The target was an ABM domain-containing protein from Rotaria; the sequence used may be one domain of it.

Target sequence, numbered from its first residue: MTESDIHYIVDIYIKLESVEKVRAMLLKIVQDSRNQDGCMEYELFENLNDQSNFMFIETWGNEAAFENHSQSDHIQQASLDINSYLAKATDIKRYKYLKIPSKQLNTRNKSRFCTLF

Starting nanobody, also numbered sequentially: QVQLVESGGGLVQAGDSLTLSCAASGRTFSNYRMGWFRQHPGKEREFVASISRRGGKTYYADSVKGRFTISRDDVKNMVYLQMNSLKPEDTAVYYCAALEIDVSPDRYSLHIYWGQGTQVTVSS

The two are predicted to dock like this:
């Protein structure tokens, strides 16, 4: 069985009048989520061109880890807390990492263990 | 899917108590986080209280902490909101809510099922 890290881009859109209030709520989600099993990366960003838009970048060791995260008590409660401040639907996209190929194909041992499986 | 029907609203005086009930139809009731929201005239719905799928954890908005208590009965498929020490500011339409998070390999979706609401009016 091959496992690979899974990367999520989560875009959240907040009503402009509520952005300051919601920012603190989103930062708390980062704090609480980084301690969860299988979390490799959990970061929050503001869109410099759209003040309503926040983005999480998340990396999870496998799909089960992300599923457990999404069903966790703090995420379900945060979803309820933030619901009335959403300007539009949350967007989530899943990505795999694309490794830059080696020009020398005979660099085998380390590259082979680092490939996506 | 789940259908939710609230009951128990009415007109009361400040300081009174009132219990709201929410009947859920469906065999998967125990799989939902359940909650109560309220909507003041001219405003958007706001969070009031929630209870975890097995009833182990409860959450309250700051404005109702210590006065309101949420509970659930998974045998009867009921959610309750006990409201004590009611204030005129508690006047609102109260909605029962069920939260479903669907995580599939190619999508993540969050859906809140809403009841039709029950009016609570607290006179001074």
């Amino acid at each position: 069985m091959t496992e690979s890290d899974i990367h999520y881009i989560v875009d959240i859109y907040i009503k402009l009048e509520s952005v300051e209030k919601v920012r603190a709520m989103l930062l708390k989600i980062v704090q609480d989520s980084r301690n969860q099993d299988g979390c490799m990366e959990y970061e929050l960003f503001e869109n410099l061109n759209d003040q309503s838009n926040f983005m999480f970048i998340e990396t999870w060791g496998n799909e089960a880890a992300f599923e457990n995260h999404s069903q966790s008590d703090h995420i379900q409660q945060a979803s309820l807390d933030i619901n009335s401040y959403l300007a539009k639907a949350t967007d989530i996209k899943r990505y795999k990492y694309l490794k830059i190929p080696s020009k020398q194909l005979n660099t085998r041992n380390k590259s082979r263990f680092c490939t996506l499986f | 899917q789940v259908q939710l029907v609230e009951s128990g609203g009415g007109l009361v005086q400040a300081g009174d108590s009132l219990t709201l009930s929410c009947a859920a139809s469906g065999r998967t009731f125990s799989n939902y986080r359940m909650g109560w929201f309220r909507q003041h005239p001219g405003k958007e719905r706001e969070f009031v209280a929630s209870i975890s799928r097995r009833g182990g954890k409860t959450y309250y908005a700051d404005s109702v902490k210590g006065r309101f208590t949420i509970s659930r009965d998974d045998v009867k498929n009921m959610v309750y909101l006990q409201m004590n020490s009611l204030k005129p500011e508690d006047t609102a339409v109260y909605y029962c809510a069920a939260l479903e998070i669907d995580v599939s390999p190619d999508r993540y979706s969050l859906h809140i099922y809403w009841g039709q609401g029950t009016q609570v009016t607290v006179s001074s």

Every structure and every effect on binding reported here is a computed estimate from a structure prediction model, plausible perhaps, but not measured.

### Trial 1: R33N + Y108L

The first trial changed two loops of the nanobody. R33, in CDR1, formed a salt bridge with target D73, hydrogen-bonded to target Q76 and Q77, and lay against Q76 and L80. Y108, in CDR3, packed against target F66, S70 and I92. The pair of mutations was predicted to diminish binding strongly, and the starting design remained the best design so far. The model could not place the variant on the target with confidence, so no new contacts can be described. Asparagine is shorter than arginine and uncharged, and leucine has no aromatic ring; either loss may have mattered, and the trial does not separate them.

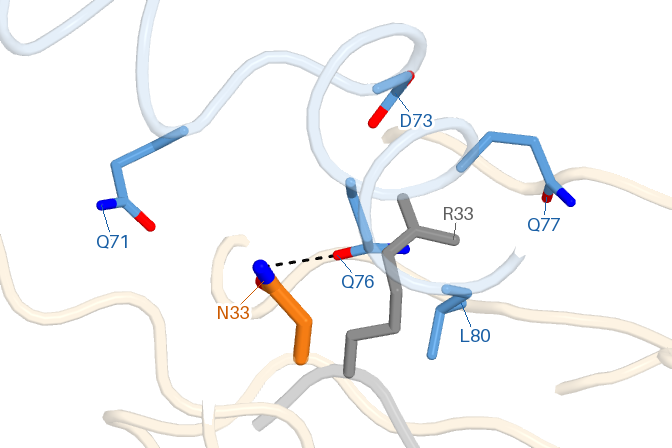
R33N, with the old side chain in gray, the new one in orange and target residues Q71, D73, Q76, Q77 and L80 in blue. In every panel, a dashed line is a polar contact in that particular model; a bond that most other predictions lack is treated as absent in the text.

### Trial 2: K57T

K57 sits in CDR2, where it made only slight contact with target D73. Replacing it with threonine was predicted to diminish binding, and the mutation was not kept. Once again the model gave no dependable placement. The likely reason is charge: lysine is positive and can favor a nearby acid such as D73 even without close contact, whereas threonine is neutral.

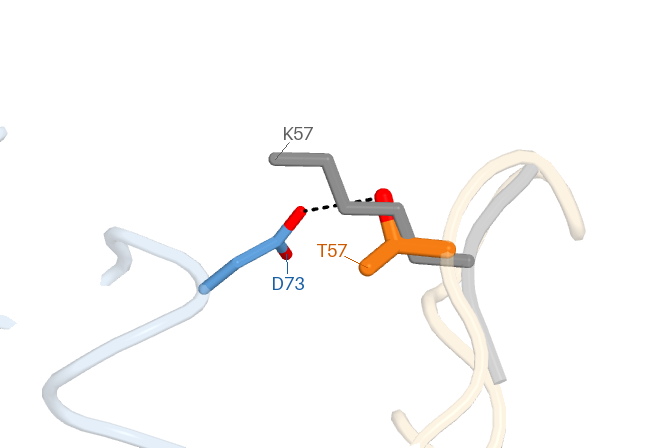
K57T, shown beside target residue D73.

### Trial 3: L99V

In CDR3, L99 packed against target Q76 and L80. Valine at this position is also greasy, but smaller. This single mutation was predicted to boost binding, and the design carrying V99 became the best design so far.

V99 kept its contact with L80 and gave up the one with Q76, while the whole predicted pose shifted. I101 now touched target S79, and P105 reached target Y8 and I92. In exchange, R33 lost its packing on L80, I101 lost a backbone hydrogen bond to Q71, and V103 moved off E67. A plausible reading is that the smaller side chain still suited greasy L80 while allowing the loop to settle differently.

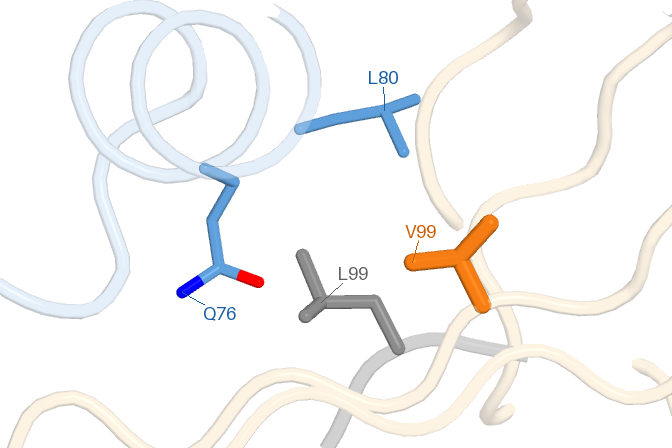
L99V, with target residues Q76 and L80.

### Trial 4: R33Y + I112V

This trial returned to position 33. In the shifted pose, R33 still had its salt bridge with target D73, along with a hydrogen bond to the D73 backbone, another to Q77, and packing on Q76 and Q77. I112, near the end of CDR3, lightly touched target L80 and N83. Together the two mutations were predicted to boost binding, and both were carried forward.

Y33 lost the salt bridge but packed across D73, Q76, Q77 and L80 and kept a hydrogen bond to Q77. V112 packed on S79 and N83. The pose moved again: the framework residue E44 gained a salt bridge with target K21 and a hydrogen bond to Y85, and F47 gained packing on Q77. K57 lost its contact with D73, Y59 its packing on Q77, and I101 its packing on Q76. Tyrosine's large, partly polar ring probably suited this mixed surface, but the gain cannot be assigned to either mutation alone.

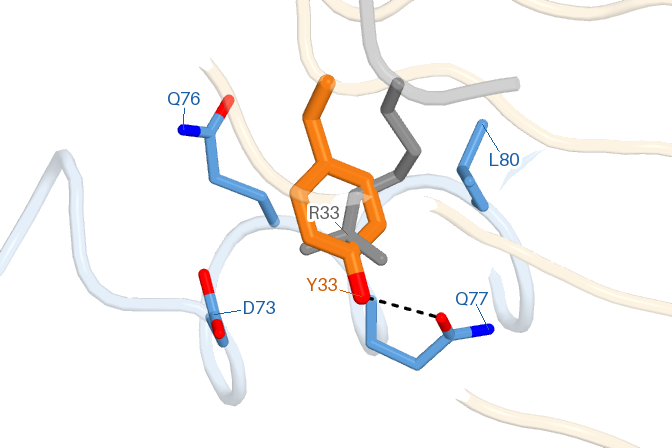
R33Y, with target residues D73, Q76, Q77 and L80.

### Trial 5: S50D + L110F

S50, in CDR2, hydrogen-bonded to target Q77. L110, in CDR3, packed on target S79. Exchanging them for aspartate and phenylalanine was predicted to diminish binding strongly, so the best design so far kept both original residues. No confident placement emerged for the variant. Aspartate introduces a negative charge and phenylalanine considerable bulk, and either could have been poorly accommodated; the trial does not show which was responsible.

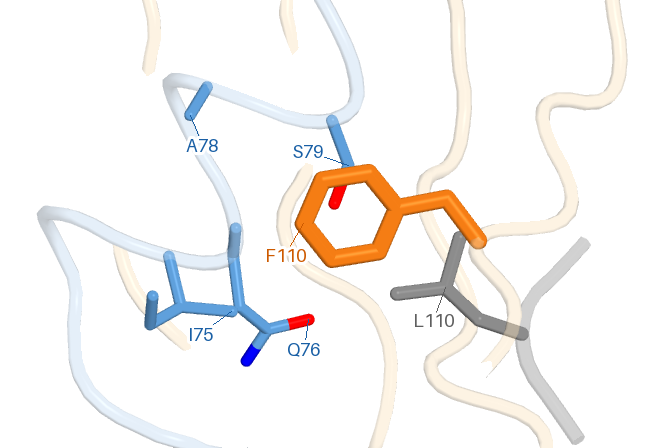
L110F, laid onto the earlier design's pose, with target residues I75, Q76, A78 and S79.

### Trial 6: Y33V + S50T

Here the tyrosine gained in trial 4 was tested against valine, alongside a second change at S50. Y33 packed on target D73, Q76, Q77 and L80 and hydrogen-bonded to Q77; S50 hydrogen-bonded to the same glutamine. The combination was predicted to diminish binding by a large margin and was dropped. The model could not settle on a reliable pose. Valine has neither an aromatic ring nor a polar group in its side chain, so it could not replace what Y33 offered. Threonine keeps the hydroxyl of serine but is bulkier, and its share of the loss is unknown.

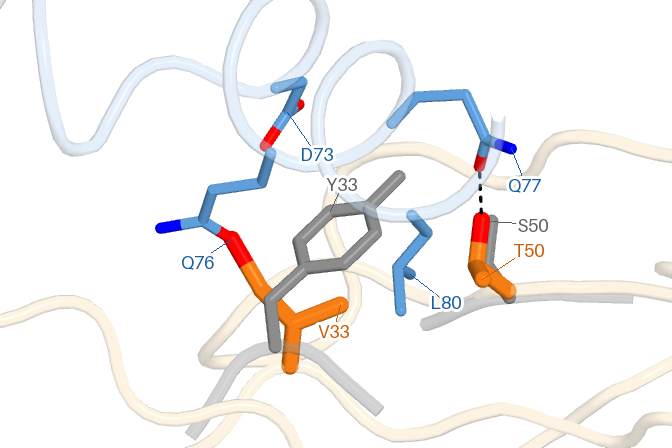
Y33V and S50T, with target residues D73, Q76, Q77 and L80.

### Trial 7: Y33H + L110M

Histidine, a smaller and more polar ring, next replaced Y33, with its contacts to target D73, Q76, Q77 and L80. In the same variant, methionine replaced L110, which packed on target S79. The two together were predicted to diminish binding, and neither was retained.

This time a pose was available for comparison. H33 kept its hydrogen bond to Q77 and its packing on Q76 and L80, but lost its packing on D73 and Q77. M110 left S79 for target I92, and I101 regained a backbone hydrogen bond to Q71. The reduced coverage by the smaller ring at position 33 may explain the drop, although M110 could have contributed.

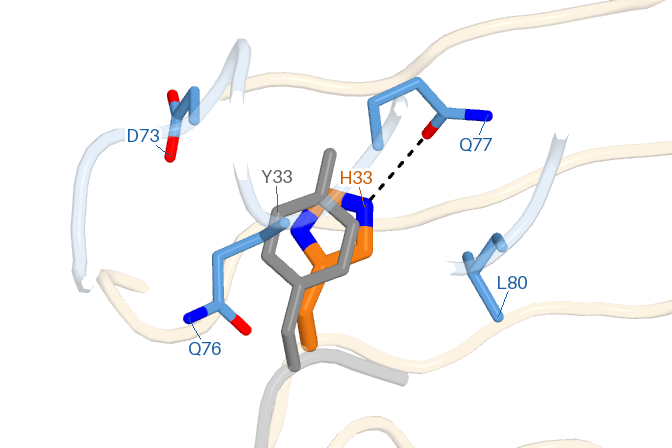
Y33H, with target residues D73, Q76, Q77 and L80.

### Trial 8: Y59I + V103P

Y59, in CDR2, hydrogen-bonded to target D73 and packed on it. V103, in CDR3, packed on target E67. Replacing them with isoleucine and proline was predicted to leave binding about the same, and the best design so far was left as it was.

I59 no longer touched D73 and packed on Q77 instead, while P103 moved from E67 to Q71. Elsewhere, I101 gained packing on Q71 and Q76, and P105 gained packing on E67. These new contacts may have offset the loss of the polar one at D73, though a benefit from one mutation could equally have masked harm from the other.

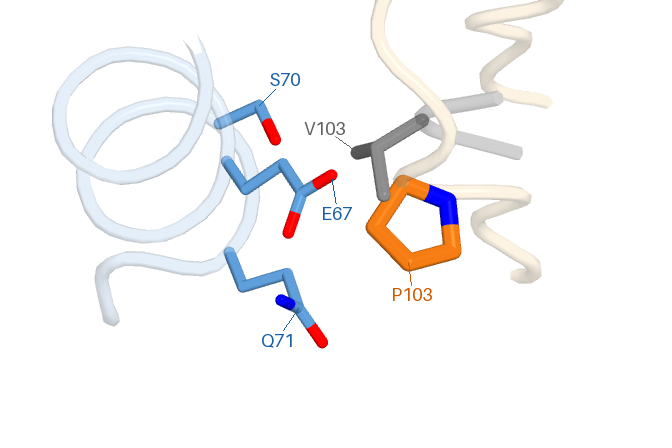
V103P, with target residues E67, S70 and Q71.

### Trial 9: I101L + Y108D

Both mutations fell in CDR3. I101 packed on target S70. Y108 packed on target Y8, F66, I92 and R94, and hydrogen-bonded to R94. The double mutant was predicted to diminish binding and was not adopted.

L101 still packed on S70, so its contact hardly changed. D108 kept only its packing on I92 and R94, losing Y8, F66 and the hydrogen bond. The framework residue W114 gained packing on target N83. Aspartate might have been expected to pair with the positive charge of R94, but no salt bridge was predicted. Loss of the aromatic ring from a partly greasy site is the likelier cause.

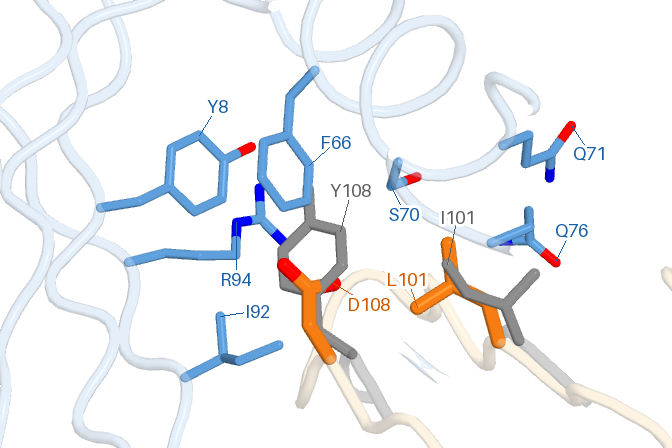
Y108D and I101L, with target residues Y8, F66, S70, Q71, Q76, I92 and R94.

### Trial 10: Y108F + L110I

The same tyrosine, with its packing on target Y8, F66, I92 and R94 and its hydrogen bond to R94, was now changed to phenylalanine, which differs only in lacking the hydroxyl. L110, packed on target S79, became isoleucine, a residue of equal size but different branching. This pair was predicted to boost binding, and F108 and I110 entered the best design so far.

The direct contacts do not obviously explain the gain. F108 packed only on I92, and I110 moved from S79 to T90. Elsewhere, I101 formed a backbone hydrogen bond to Q71, and V103 gained packing on F66. One possibility is that phenylalanine, being less polar, was more at ease beside greasy I92. The separate effects of the two mutations remain unknown.

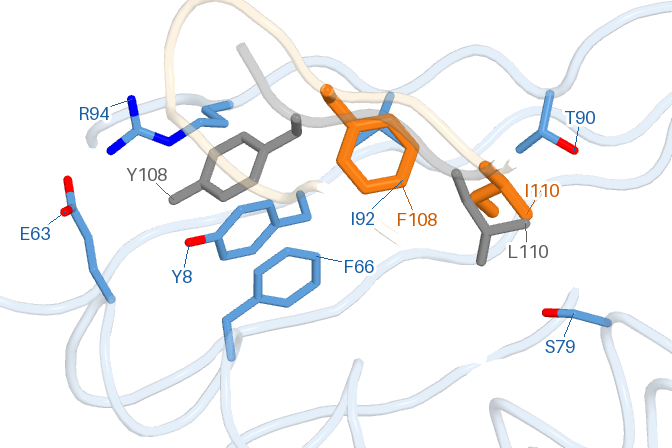
Y108F and L110I, with target residues Y8, E63, F66, S79, T90, I92 and R94.

### Trial 11: I101H

I101 was then changed on its own. Its listed contact was the hydrogen bond from its backbone to target Q71. Histidine here was predicted to diminish binding, and I101 stayed.

The result is instructive because H101 appeared to gain contacts: its side chain hydrogen-bonded to target S70, Q76 and S79 and to the backbone of S70. The backbone bond to Q71 was gone, while F108 gained packing on Y8 and I110 on I92. Polar groups must give up water to form such bonds, so the new ones may not have repaid the loss of a greasy side chain.

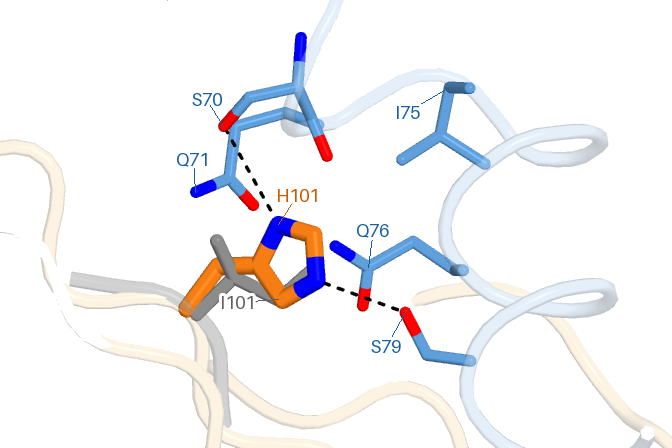
I101H, with target residues S70, Q71, I75, Q76 and S79.

### Trial 12: R53M + V99D

R53, in CDR2, hydrogen-bonded to target Q71 and packed on it. V99, the residue adopted in trial 3, packed on target L80. Replacing them with methionine and aspartate was predicted to diminish binding strongly, and both were rejected. The model found no confident pose to interpret. Placing a negative charge against greasy L80 is a likely source of trouble, but the loss of arginine's polar contact with Q71 could also have counted.

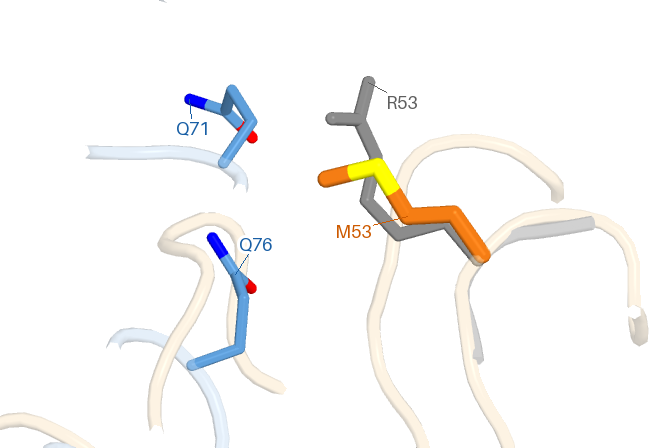
R53M, laid onto the earlier design's pose, with target residues Q71 and Q76.

### Trial 13: Y59V + V99K

V99 was tested again, this time as lysine, together with valine in place of Y59. As before, V99 packed on target L80, and Y59 both packed on and hydrogen-bonded to target D73. Binding was predicted to diminish by a large margin, leaving the best design so far unchanged. Placement was again unreliable. Lysine puts a charge beside greasy L80, as aspartate had, though with the opposite sign. Trial 8 tolerated a greasy residue at position 59 alongside V103P, which points suspicion toward K99 without proving it.

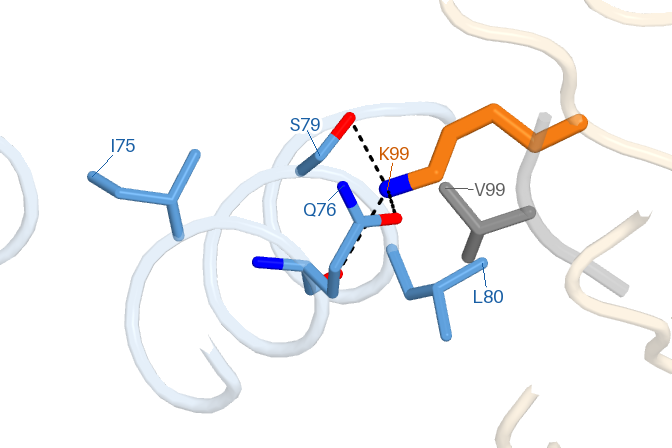
V99K, with target residues I75, Q76, S79 and L80.

### Trial 14: S52H

S52, in CDR2, made only slight contact with target D73. Its replacement by histidine was predicted to diminish binding, and serine was kept. Yet H52 both hydrogen-bonded to D73 and packed on it, more than serine had done. The contacts therefore do not explain the result; the larger side chain may carry a cost that they do not show.

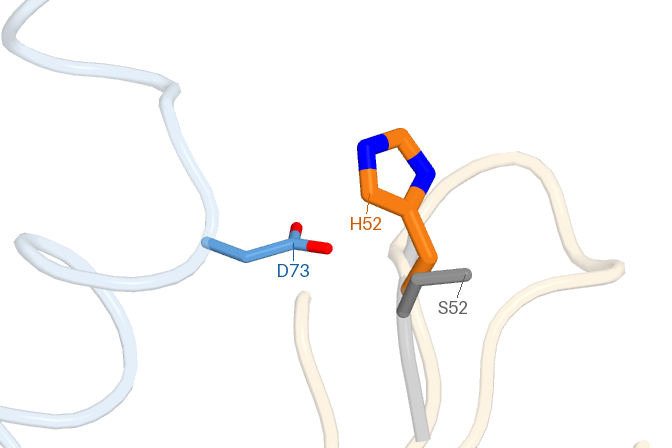
S52H, with target residue D73.

### Trial 15: G35A + F108Y

G35, in CDR1, lightly touched target L80, and F108 packed on target I92. The trial added a methyl group at the first position and restored the hydroxyl at the second. Together these mutations were predicted to diminish binding, and neither was carried forward.

A35 touched L80 as lightly as glycine had. Y108 packed on both F66 and I92, and I101 gained packing on S70, but I110 lost T90. The extra hydroxyl at position 108 may have been unwelcome near greasy residues, although the alanine cannot be cleared.

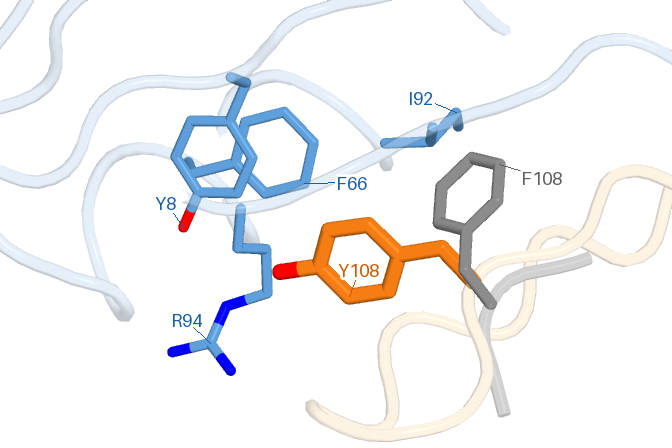
F108Y, with target residues Y8, F66, I92 and R94.

### Trial 16: Y33R + F108Y

This trial restored the starting residues at two positions. Y33 packed on target D73, Q76, Q77 and L80 with a hydrogen bond to Q77, and F108 packed on I92. Reverting both was predicted to diminish binding strongly, and the best design so far stood.

R33 recovered its salt bridge with D73 while keeping the hydrogen bond to Q77 and the packing on Q76, Q77 and L80. Y108 packed on F66, S70 and I92. R53 gained packing on Q76, and I101 on S70, but Y59 lost its packing on D73, V103 on F66, and I110 on T90. The salt bridge evidently did not compensate in the prediction, perhaps because a charged side chain gives up more water than tyrosine does.

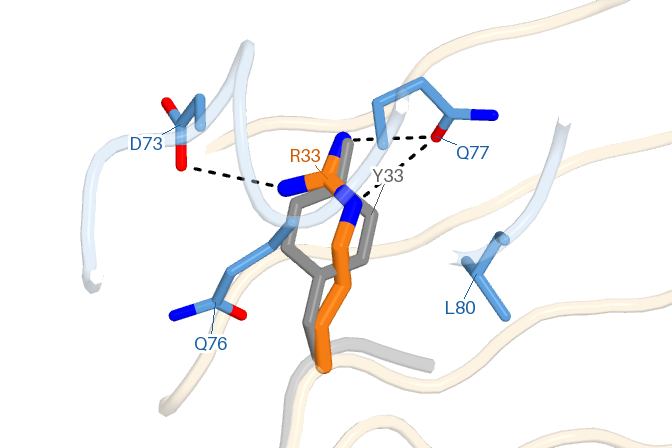
Y33R, with target residues D73, Q76, Q77 and L80.

### Final design

The best design overall was the one from trial 10, which carried R33Y, L99V, Y108F, L110I and I112V. Relative to the starting nanobody, these mutations together were predicted to boost binding by a large margin, with a confident modelled interface.

Final nanobody sequence: QVQLVESGGGLVQAGDSLTLSCAASGRTFSNYYMGWFRQHPGKEREFVASISRRGGKTYYADSVKGRFTISRDDVKNMVYLQMNSLKPEDTAVYYCAAVEIDVSPDRFSIHVYWGQGTQVTVSS

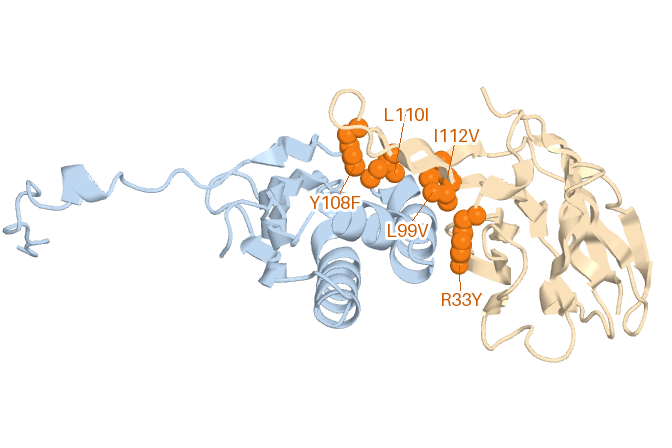
The whole final complex, with the target in pale blue, the binder in pale orange and the side chains that differ from the start as orange spheres.

### What this target wants from a binder

The predictions favor a broad aromatic residue with some polarity at position 33, facing target D73, Q76, Q77 and L80. Tyrosine was favored there; valine, histidine and arginine all accompanied losses, though always with a second mutation. At position 99, against L80, they favor a compact greasy side chain. Valine improved on leucine by itself, while both variants with a charge there fared badly.

Position 108, near I92, appears to want an aromatic ring, preferably phenylalanine; leucine, aspartate and a return to tyrosine all appeared in weaker variants, again with partners. Isoleucine at 110 and valine at 112 belong to successful pairs, so their own value is unproven. At 101, isoleucine is the safer choice: histidine alone was unfavorable despite its added hydrogen bonds.

In CDR2, the predictions favor keeping K57 and small S52, each tested alone. Retaining S50 and R53 also seems prudent, on less certain evidence. Position 59 may be more flexible, since isoleucine was tolerated alongside V103P. The framework contacts of F37, E44 and F47 were never tested, so their importance remains open.

The main things to avoid are charge against L80, loss of the aromatic rings at 33 and 108, and the assumption that more polar contacts mean stronger binding. In these predictions, a well-matched surface often counted for more than an added hydrogen bond or salt bridge.